A helical minibinder for a Hoeflea oxygenase/reductase subunit

The starting design is an arginine-rich, 64-residue minibinder that lays its first two helices against a putative multicomponent oxygenase/reductase subunit for phenylacetic acid degradation from Hoeflea, or possibly one domain of it. All structures here, and every gain, loss or tie in binding, are computed rather than measured.

Target sequence: MTTVSQSPTMSEGRDNGARNDVADFELARALEVASGVPDPEVPCVTVADLGILRSVTRDDAGLIVVRLTPTYSGCPAVIAIEMAVQSALLDADIEARIERVISPAWTTDWISEEGREKLRAYGIAPPVGSSGGRRAFFAEDVIACPRCGSAHTTKVSEFGSTACKAHYRCDDCAEPFDYFKCI

Starting binder sequence: RRRRFRRFLRAFIRFAAKVKNREELEIALAVMRQRFERRASRREREVFRELIRRIIRRFRRRRR

The predicted pose of the binder on its target:
């Protein structure tokens, strides 16, 4: 709210029920804490960078609810993510519950540009061509080397350092790297 | 600190109830062990280990 929004003497304001939405200090702090949680499998990025963190709101009872969307259905790491967020909030003395949201499905469009740069700097190629689970195991997108940008890369193993990554090698600069897989 | 322990255990039990398969269970236990054993007293670690054994036994029975 950066424009004129208060009506100090108005008897019939348009915002008569939304007086302090942005003034909720604990809610804002919960958002900050949750946004800073590293992904347990790819700790160079946060759950906010990956677009896993969807919202932080209060429910009807006033309890803070943190909504997370896993990068694909059935990902077993989703439990680790939820527990990491719960743990960070507990460490900040914030009571909250974690809610898993599966619709709409996660998409690579939700990864922030900052998140993509962090992945590249860490030597992980960011996901390509993913949209609502579009990437299938037989899809053959070109995976660019995160160091030099070469499209001449070869999959060395379907499973890299974790199940959510594949192991690649750049044929031009000879650097090994992981590719952040979509489902 | 003891308030945090109780709150953390309650959260863990809720996450354990969500576990669908062995891979998710092992991930949850690893996360909990890492967090819990760094901060828990000796007695609290014993309580945690017994709870883990019970969760694993219950999970195995559901797979029969």
């Amino acid at each position: 709210m950066t424009t004129v929004s208060q009506s100090p003497t108005m008897s019939e304001g348009r915002d008569n029920g939304a007086r302090n939405d942005v003034a909720d200090f604990e809610l804002a702090r919960a958002l900050e804490v949750a946004s800073g949680v590293p992904d347990p499998e790819v700790p160079c990025v946060t759950v906010a960078d990956l677009g896993i963190l969807r919202s932080v709101t209060r429910d009807d009872a006033g309890l803070i609810v943190v909504r997370l969307t896993p990068t694909y259905s059935g990902c077993p790491a989703v439990i680790a993510i939820e527990m990491a967020v719960q743990s960070a909030l507990l460490d900040a003395d914030i009571e909250a519950r974690i809610e898993r949201v599966i619709s709409p499905a996660w998409t690579t469009d939700w990864i922030s540009e900052e998140g993509r740069e962090k992945l590249r700097a860490y030597g992980i190629a960011p996901p390509v061509g993913s949209s609502g689970g579009r990437r299938a195991f037989f899809a053959e997108d070109v995976i660019a080397c995160p160091r030099c940008g070469s499209a001449h890369t070869t999959k060395v193993s379907e499973f890299g350092s974790t199940a959510c990554k594949a192991h690649y090698r750049c044929d031009d600069c000879a650097e090994p790297f992981d590719y952040f897989k979509c489902i | 600190r003891r308030r945090r322990f109780r709150r953390f255990l309650r959260a863990f039990i809720r996450f354990a109830a969500k576990v669908k398969n062995r891979e998710e269970l092992e991930i949850a236990l690893a996360v909990m062990r890492q967090r819990f054993e760094r901060r828990a007293s000796r007695r609290e670690r014993e309580v945690f280990r017994e709870l883990i054994r019970r969760i694993i036994r219950r999970f195995r029975r559901r797979r029969r």

The site is mainly one helical stretch of the target, from P76 to D91. From binder helix 1, R7, F8, A11, F12 and F15 together cover target E82, M83, Q86, S87, L90 and the strand residue I98. From helix 2, E23, E24, I27, V31 and M32 cover target P76, I79, A80 and M83. Salt bridges line the edge: binder R4 to target D93, K18 to E82, and both R35 and R39 to D91. Each design is compared with the baseline, the best design so far.

1. E23L with E24I is predicted to reduce affinity sharply. In the baseline, both helix 2 glutamates rest on target P76, and E24 also touches I79. The variant has no reliable pose, so its contacts cannot be read. Hydrophobic side chains might seem to suit proline and isoleucine, but these glutamates may provide useful polarity at the rim. Neither replacement is kept.

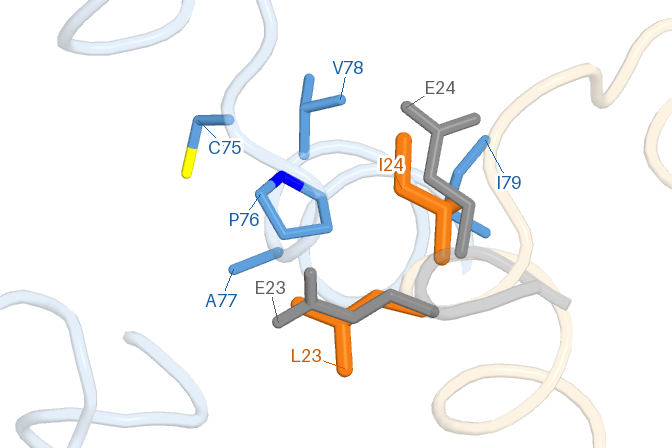
E23L and E24I laid onto the earlier pose near target P76 and I79, with old side chains gray, new ones orange and target residues blue. Throughout, dashed lines are the polar contacts of just the one model drawn; the description keeps to bonds found in a majority of the models.

2. With A28V, the computed verdict is improved binding. The helix 2 alanine only grazes target I79 and M83, whereas valine packs against both. Its extra methyl groups probably fill a small hydrophobic gap, a gain that survives binder V31 losing touch with A80 and M32 with M83. This design becomes the baseline.

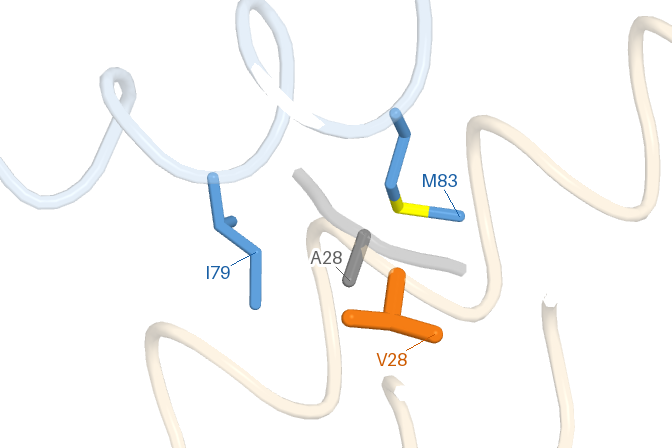
A28V beside target I79 and M83.

3. The variant carrying K18R, V31M and R38K is predicted to bind more tightly than the baseline. On helix 2, V31 reaches only target M83, while the longer methionine also covers A80. Binder position 18 goes from no stable contact to brushing E82, position 38 stays off the target, and R7 slips from L90. Broader packing by methionine is a plausible cause, though it is not tested alone. All three replacements carry forward.

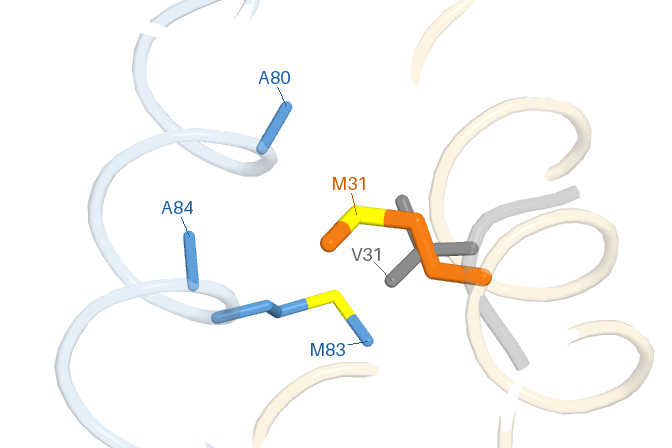
V31M with target A80, M83 and A84.

4. Following A11G, F15I and R35Y, the modelled complex is more stable. On helix 1, glycine gives up most of alanine's contact with target Q86, and isoleucine keeps phenylalanine's hold on I79, E82, M83 and Q86. On helix 2, R35 has a hydrogen bond to S87 and a salt bridge to D91; tyrosine instead packs against S87, L90 and D91 and hydrogen bonds to D91. Binder F8 leaves S87, but F12 gains Q86 and L90 and R10 pairs with E95, suggesting that helix 1 settles differently. The three are kept together.

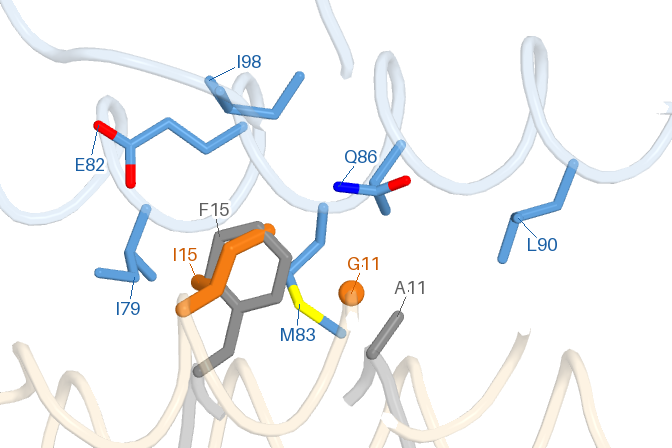
F15I and A11G facing target I79, E82, M83, Q86, L90 and I98.

5. The reversion Y35R is expected to compromise binding. Arginine recovers its hydrogen bond to target S87 and its salt bridge to D91, and still touches L90, but the ring's packing on S87 and D91 goes, as does binder F12's contact with L90. This single change shows that tyrosine is favored here, probably because it offers a broad surface and a hydrogen bond at once. Y35 stays.

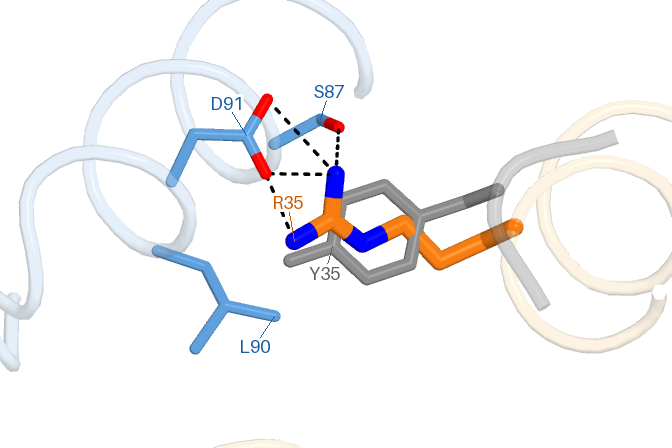
Y35R beside target S87, L90 and D91.

6. R1S with F8A comes out as affinity-enhancing in the prediction. The binder's first residue has no lasting target contact in either form. On helix 1, alanine packs against target L90 as phenylalanine did, and R7 regains L90. The ring thus appears dispensable, and removing it may let the helix sit more comfortably, although R1S could contribute. Both enter the baseline.

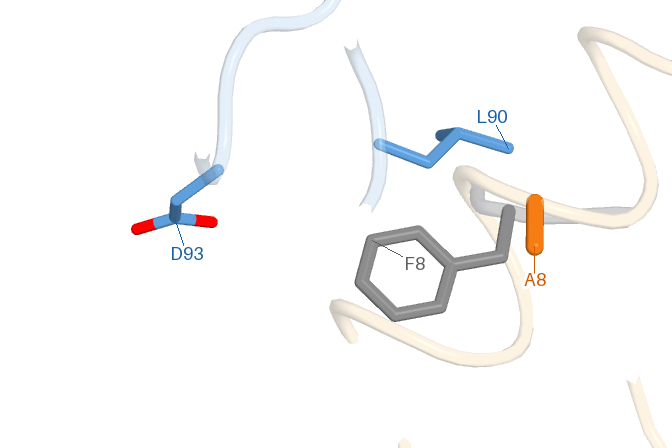
F8A near target L90 and D93.

7. If M31Y and Q34K are introduced, the predicted verdict is essentially no change. Tyrosine covers the same target residues as methionine, now A80, M83 and A84, and binder E24 picks up P76. Position 34, also on helix 2, stays clear of the target. The ring seems to do the job methionine already does, and the baseline stands.

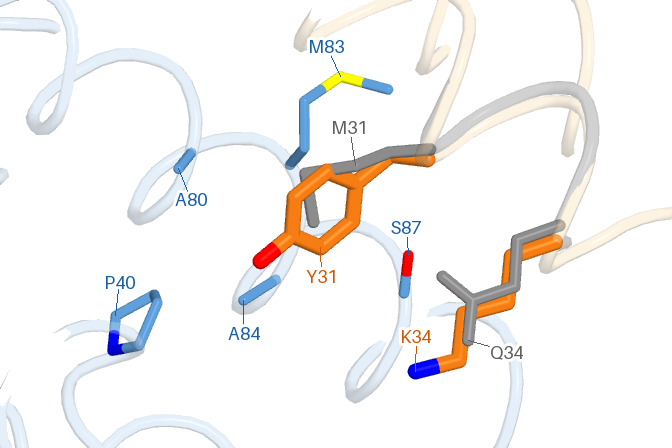
M31Y and Q34K, with target P40, A80, M83, A84 and S87.

8. The R2S, L51F variant is modelled to bind about as tightly as the baseline. Position 2 at the start of helix 1 and position 51 in helix 3 make no persistent target contact before or after, which probably explains the tie. Neither replacement is retained.

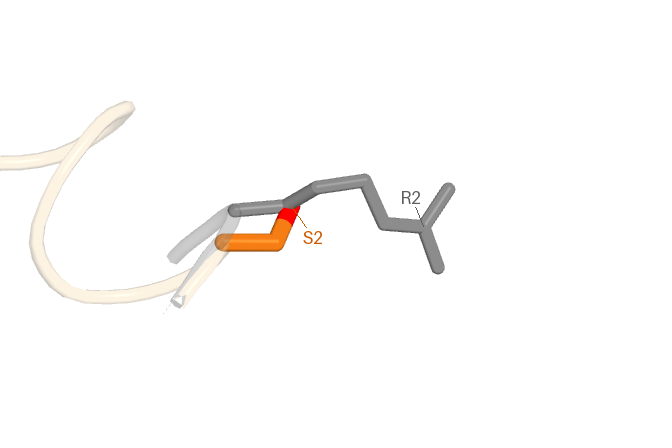
R2S, with no target residue close enough to draw.

9. After R2S, I13G and M31Y, the computed complex is about equally stable. Helix 1 positions 2 and 13 remain off the target, and tyrosine again covers A80, M83 and A84. Binder F12 gains S87 and E24 gains P76, while R7 loses L90 and Y35 loses its hydrogen bond to D91. These shifts may offset one another, and the baseline is unchanged.

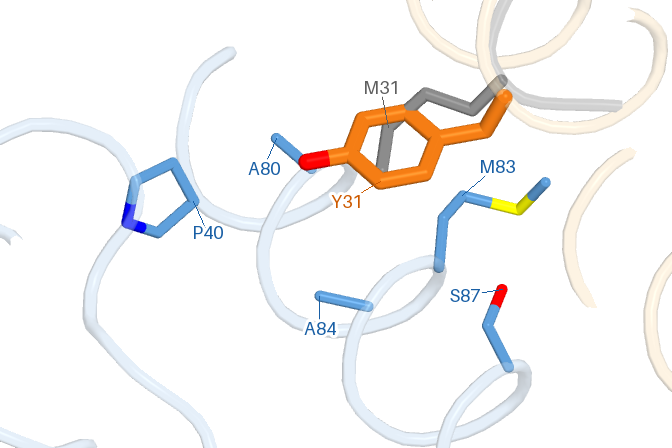
M31Y near target P40, A80, M83, A84 and S87.

10. Making R4Y, R7H and F12D would probably compromise binding severely, according to the prediction. In the baseline, these helix 1 arginines pair with the target's acidic loop, R4 with D93 and R7 with D93 and E95, while F12 lies across M83, Q86 and L90. No trustworthy pose emerges for the variant. Losing positive charges and putting a carboxylate against a largely nonpolar surface could each be costly, but their shares cannot be separated. The design is dropped.

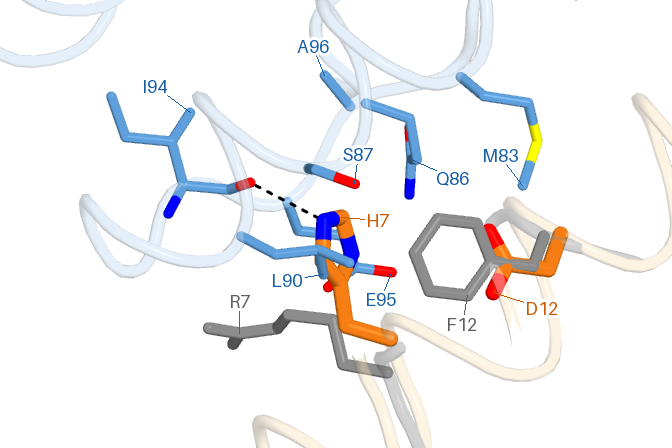
R7H and F12D on the earlier pose, near target M83, Q86, L90 and E95.

11. The predicted effect of I27T with M32V is reduced affinity. On helix 2, I27 spans target P76, I79 and A80; the smaller, more polar threonine keeps only I79 and A80. Position 32 merely skims M83 either way. Binder E23 also loses P76, and R7 loses L90. Uncovering the proline is a likely cost, though M32V may share responsibility. Neither is kept.

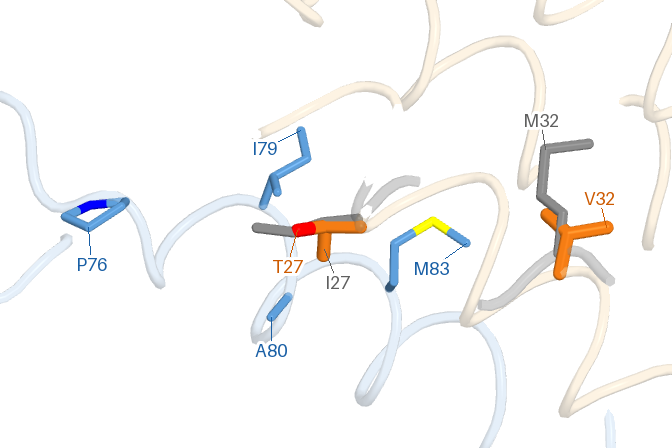
I27T and M32V with target P76, I79, A80 and M83.

12. For M31Y alone, the computed verdict is no appreciable change. Tyrosine again matches methionine's packing on target A80, M83 and A84, and binder E24 adds P76. With no other replacement to mask its effect, the ring looks tolerated but no more useful. M31 remains.

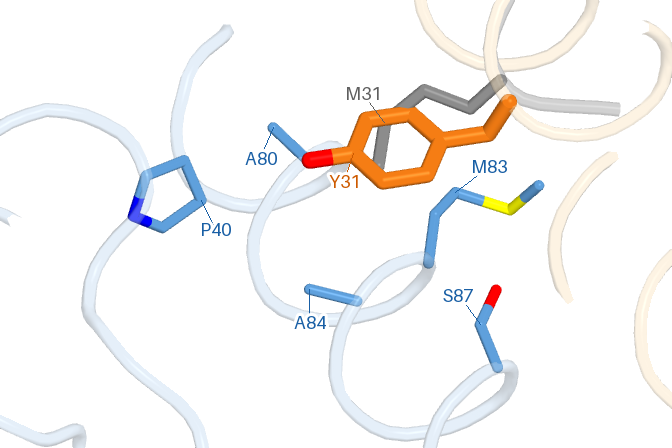
M31Y against target A80, M83 and A84, with P40 and S87 nearby.

13. The variant with R18S and M31W is predicted to bind roughly as well as the baseline. By now, binder R18 makes a salt bridge to target E82 and a hydrogen bond to the I98 backbone, but sits near the like-charged R100. Serine sheds all of this and only grazes I79 and E82. Tryptophan keeps M83 and A84, trading A80 for P40. Binder R4 adds packing on D93, and R14 leaves R97. Relief of repulsion may balance the lost bonds, or tryptophan may compensate. The baseline holds.

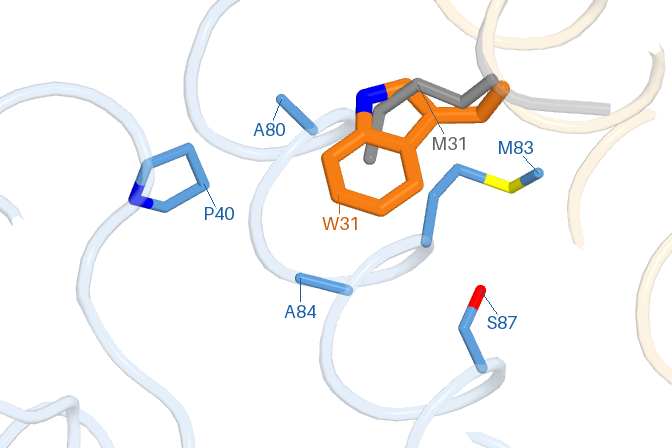
M31W among target P40, A80, M83, A84 and S87.

14. Following E23I, E24R and I27F, the modelled complex is less stable. Binder positions 23 and 27 both lose target P76, although phenylalanine retains I79 and A80 and arginine still touches I79. The loosening spreads: binder I15 and V28 leave I79, and M31 leaves A84. The ring may be too bulky here, or the lost acidic side chains may matter. None is carried forward.

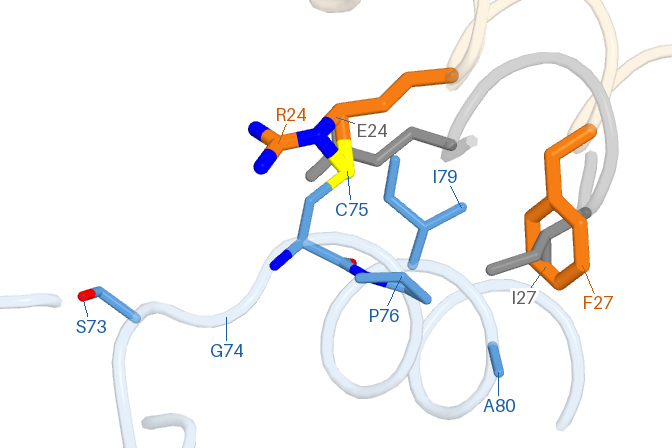
I27F and E24R near target S73, G74, C75, P76, I79 and A80.

15. If E37A is made, predicted binding is practically untouched. This helix 2 position has no steady contact with the target as either glutamate or alanine, so there is apparently little to gain or lose. The baseline stays.

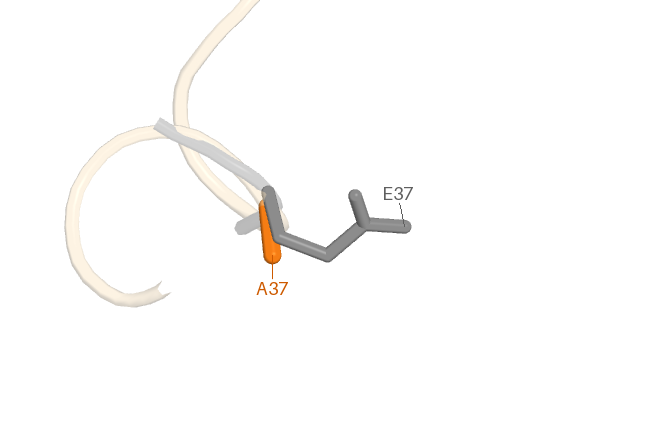
E37A, with no target residue within drawing range.

The best overall is design 6, which carries R1S, F8A, A11G, F15I, K18R, A28V, V31M, R35Y and R38K. Its interface is modelled with confidence, and it is predicted to bind far better than the start.

Final binder sequence: SRRRFRRALRGFIRIAARVKNREELEIVLAMMRQYFEKRASRREREVFRELIRRIIRRFRRRRR

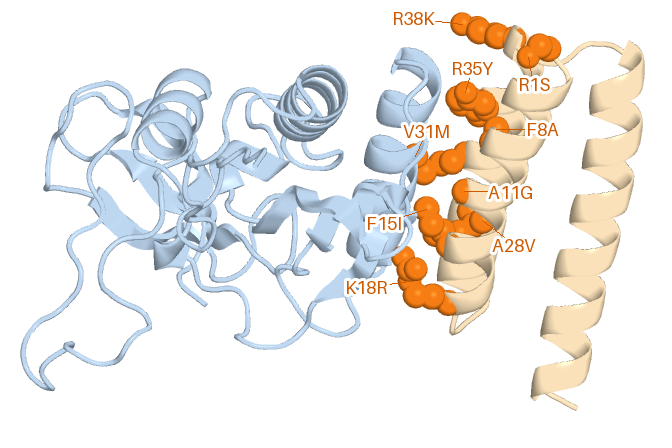
The whole final complex, with the target pale blue, the binder pale orange and side chains that differ from the start as orange spheres.

The predictions favor close hydrophobic cover of the target's helix from P76 to L90, supplied by binder F12, I15, I27, V28 and M31. Fit seems to matter more than bulk: valine beats alanine at 28, alanine suffices at 8, and aromatic rings at 31 bring no evident gain. At 35, tyrosine is preferred to arginine where target S87, L90 and D91 meet.

Around that core, the favored design sets binder R4, R7, R10 and R39 against the target's acidic D91, D93 and E95, while R18 appears replaceable, at least alongside M31W. On evidence from combined replacements, the predictions argue against replacing both E23 and E24, shrinking or enlarging I27 at the expense of target P76, and stripping R4 and R7 while making position 12 acidic.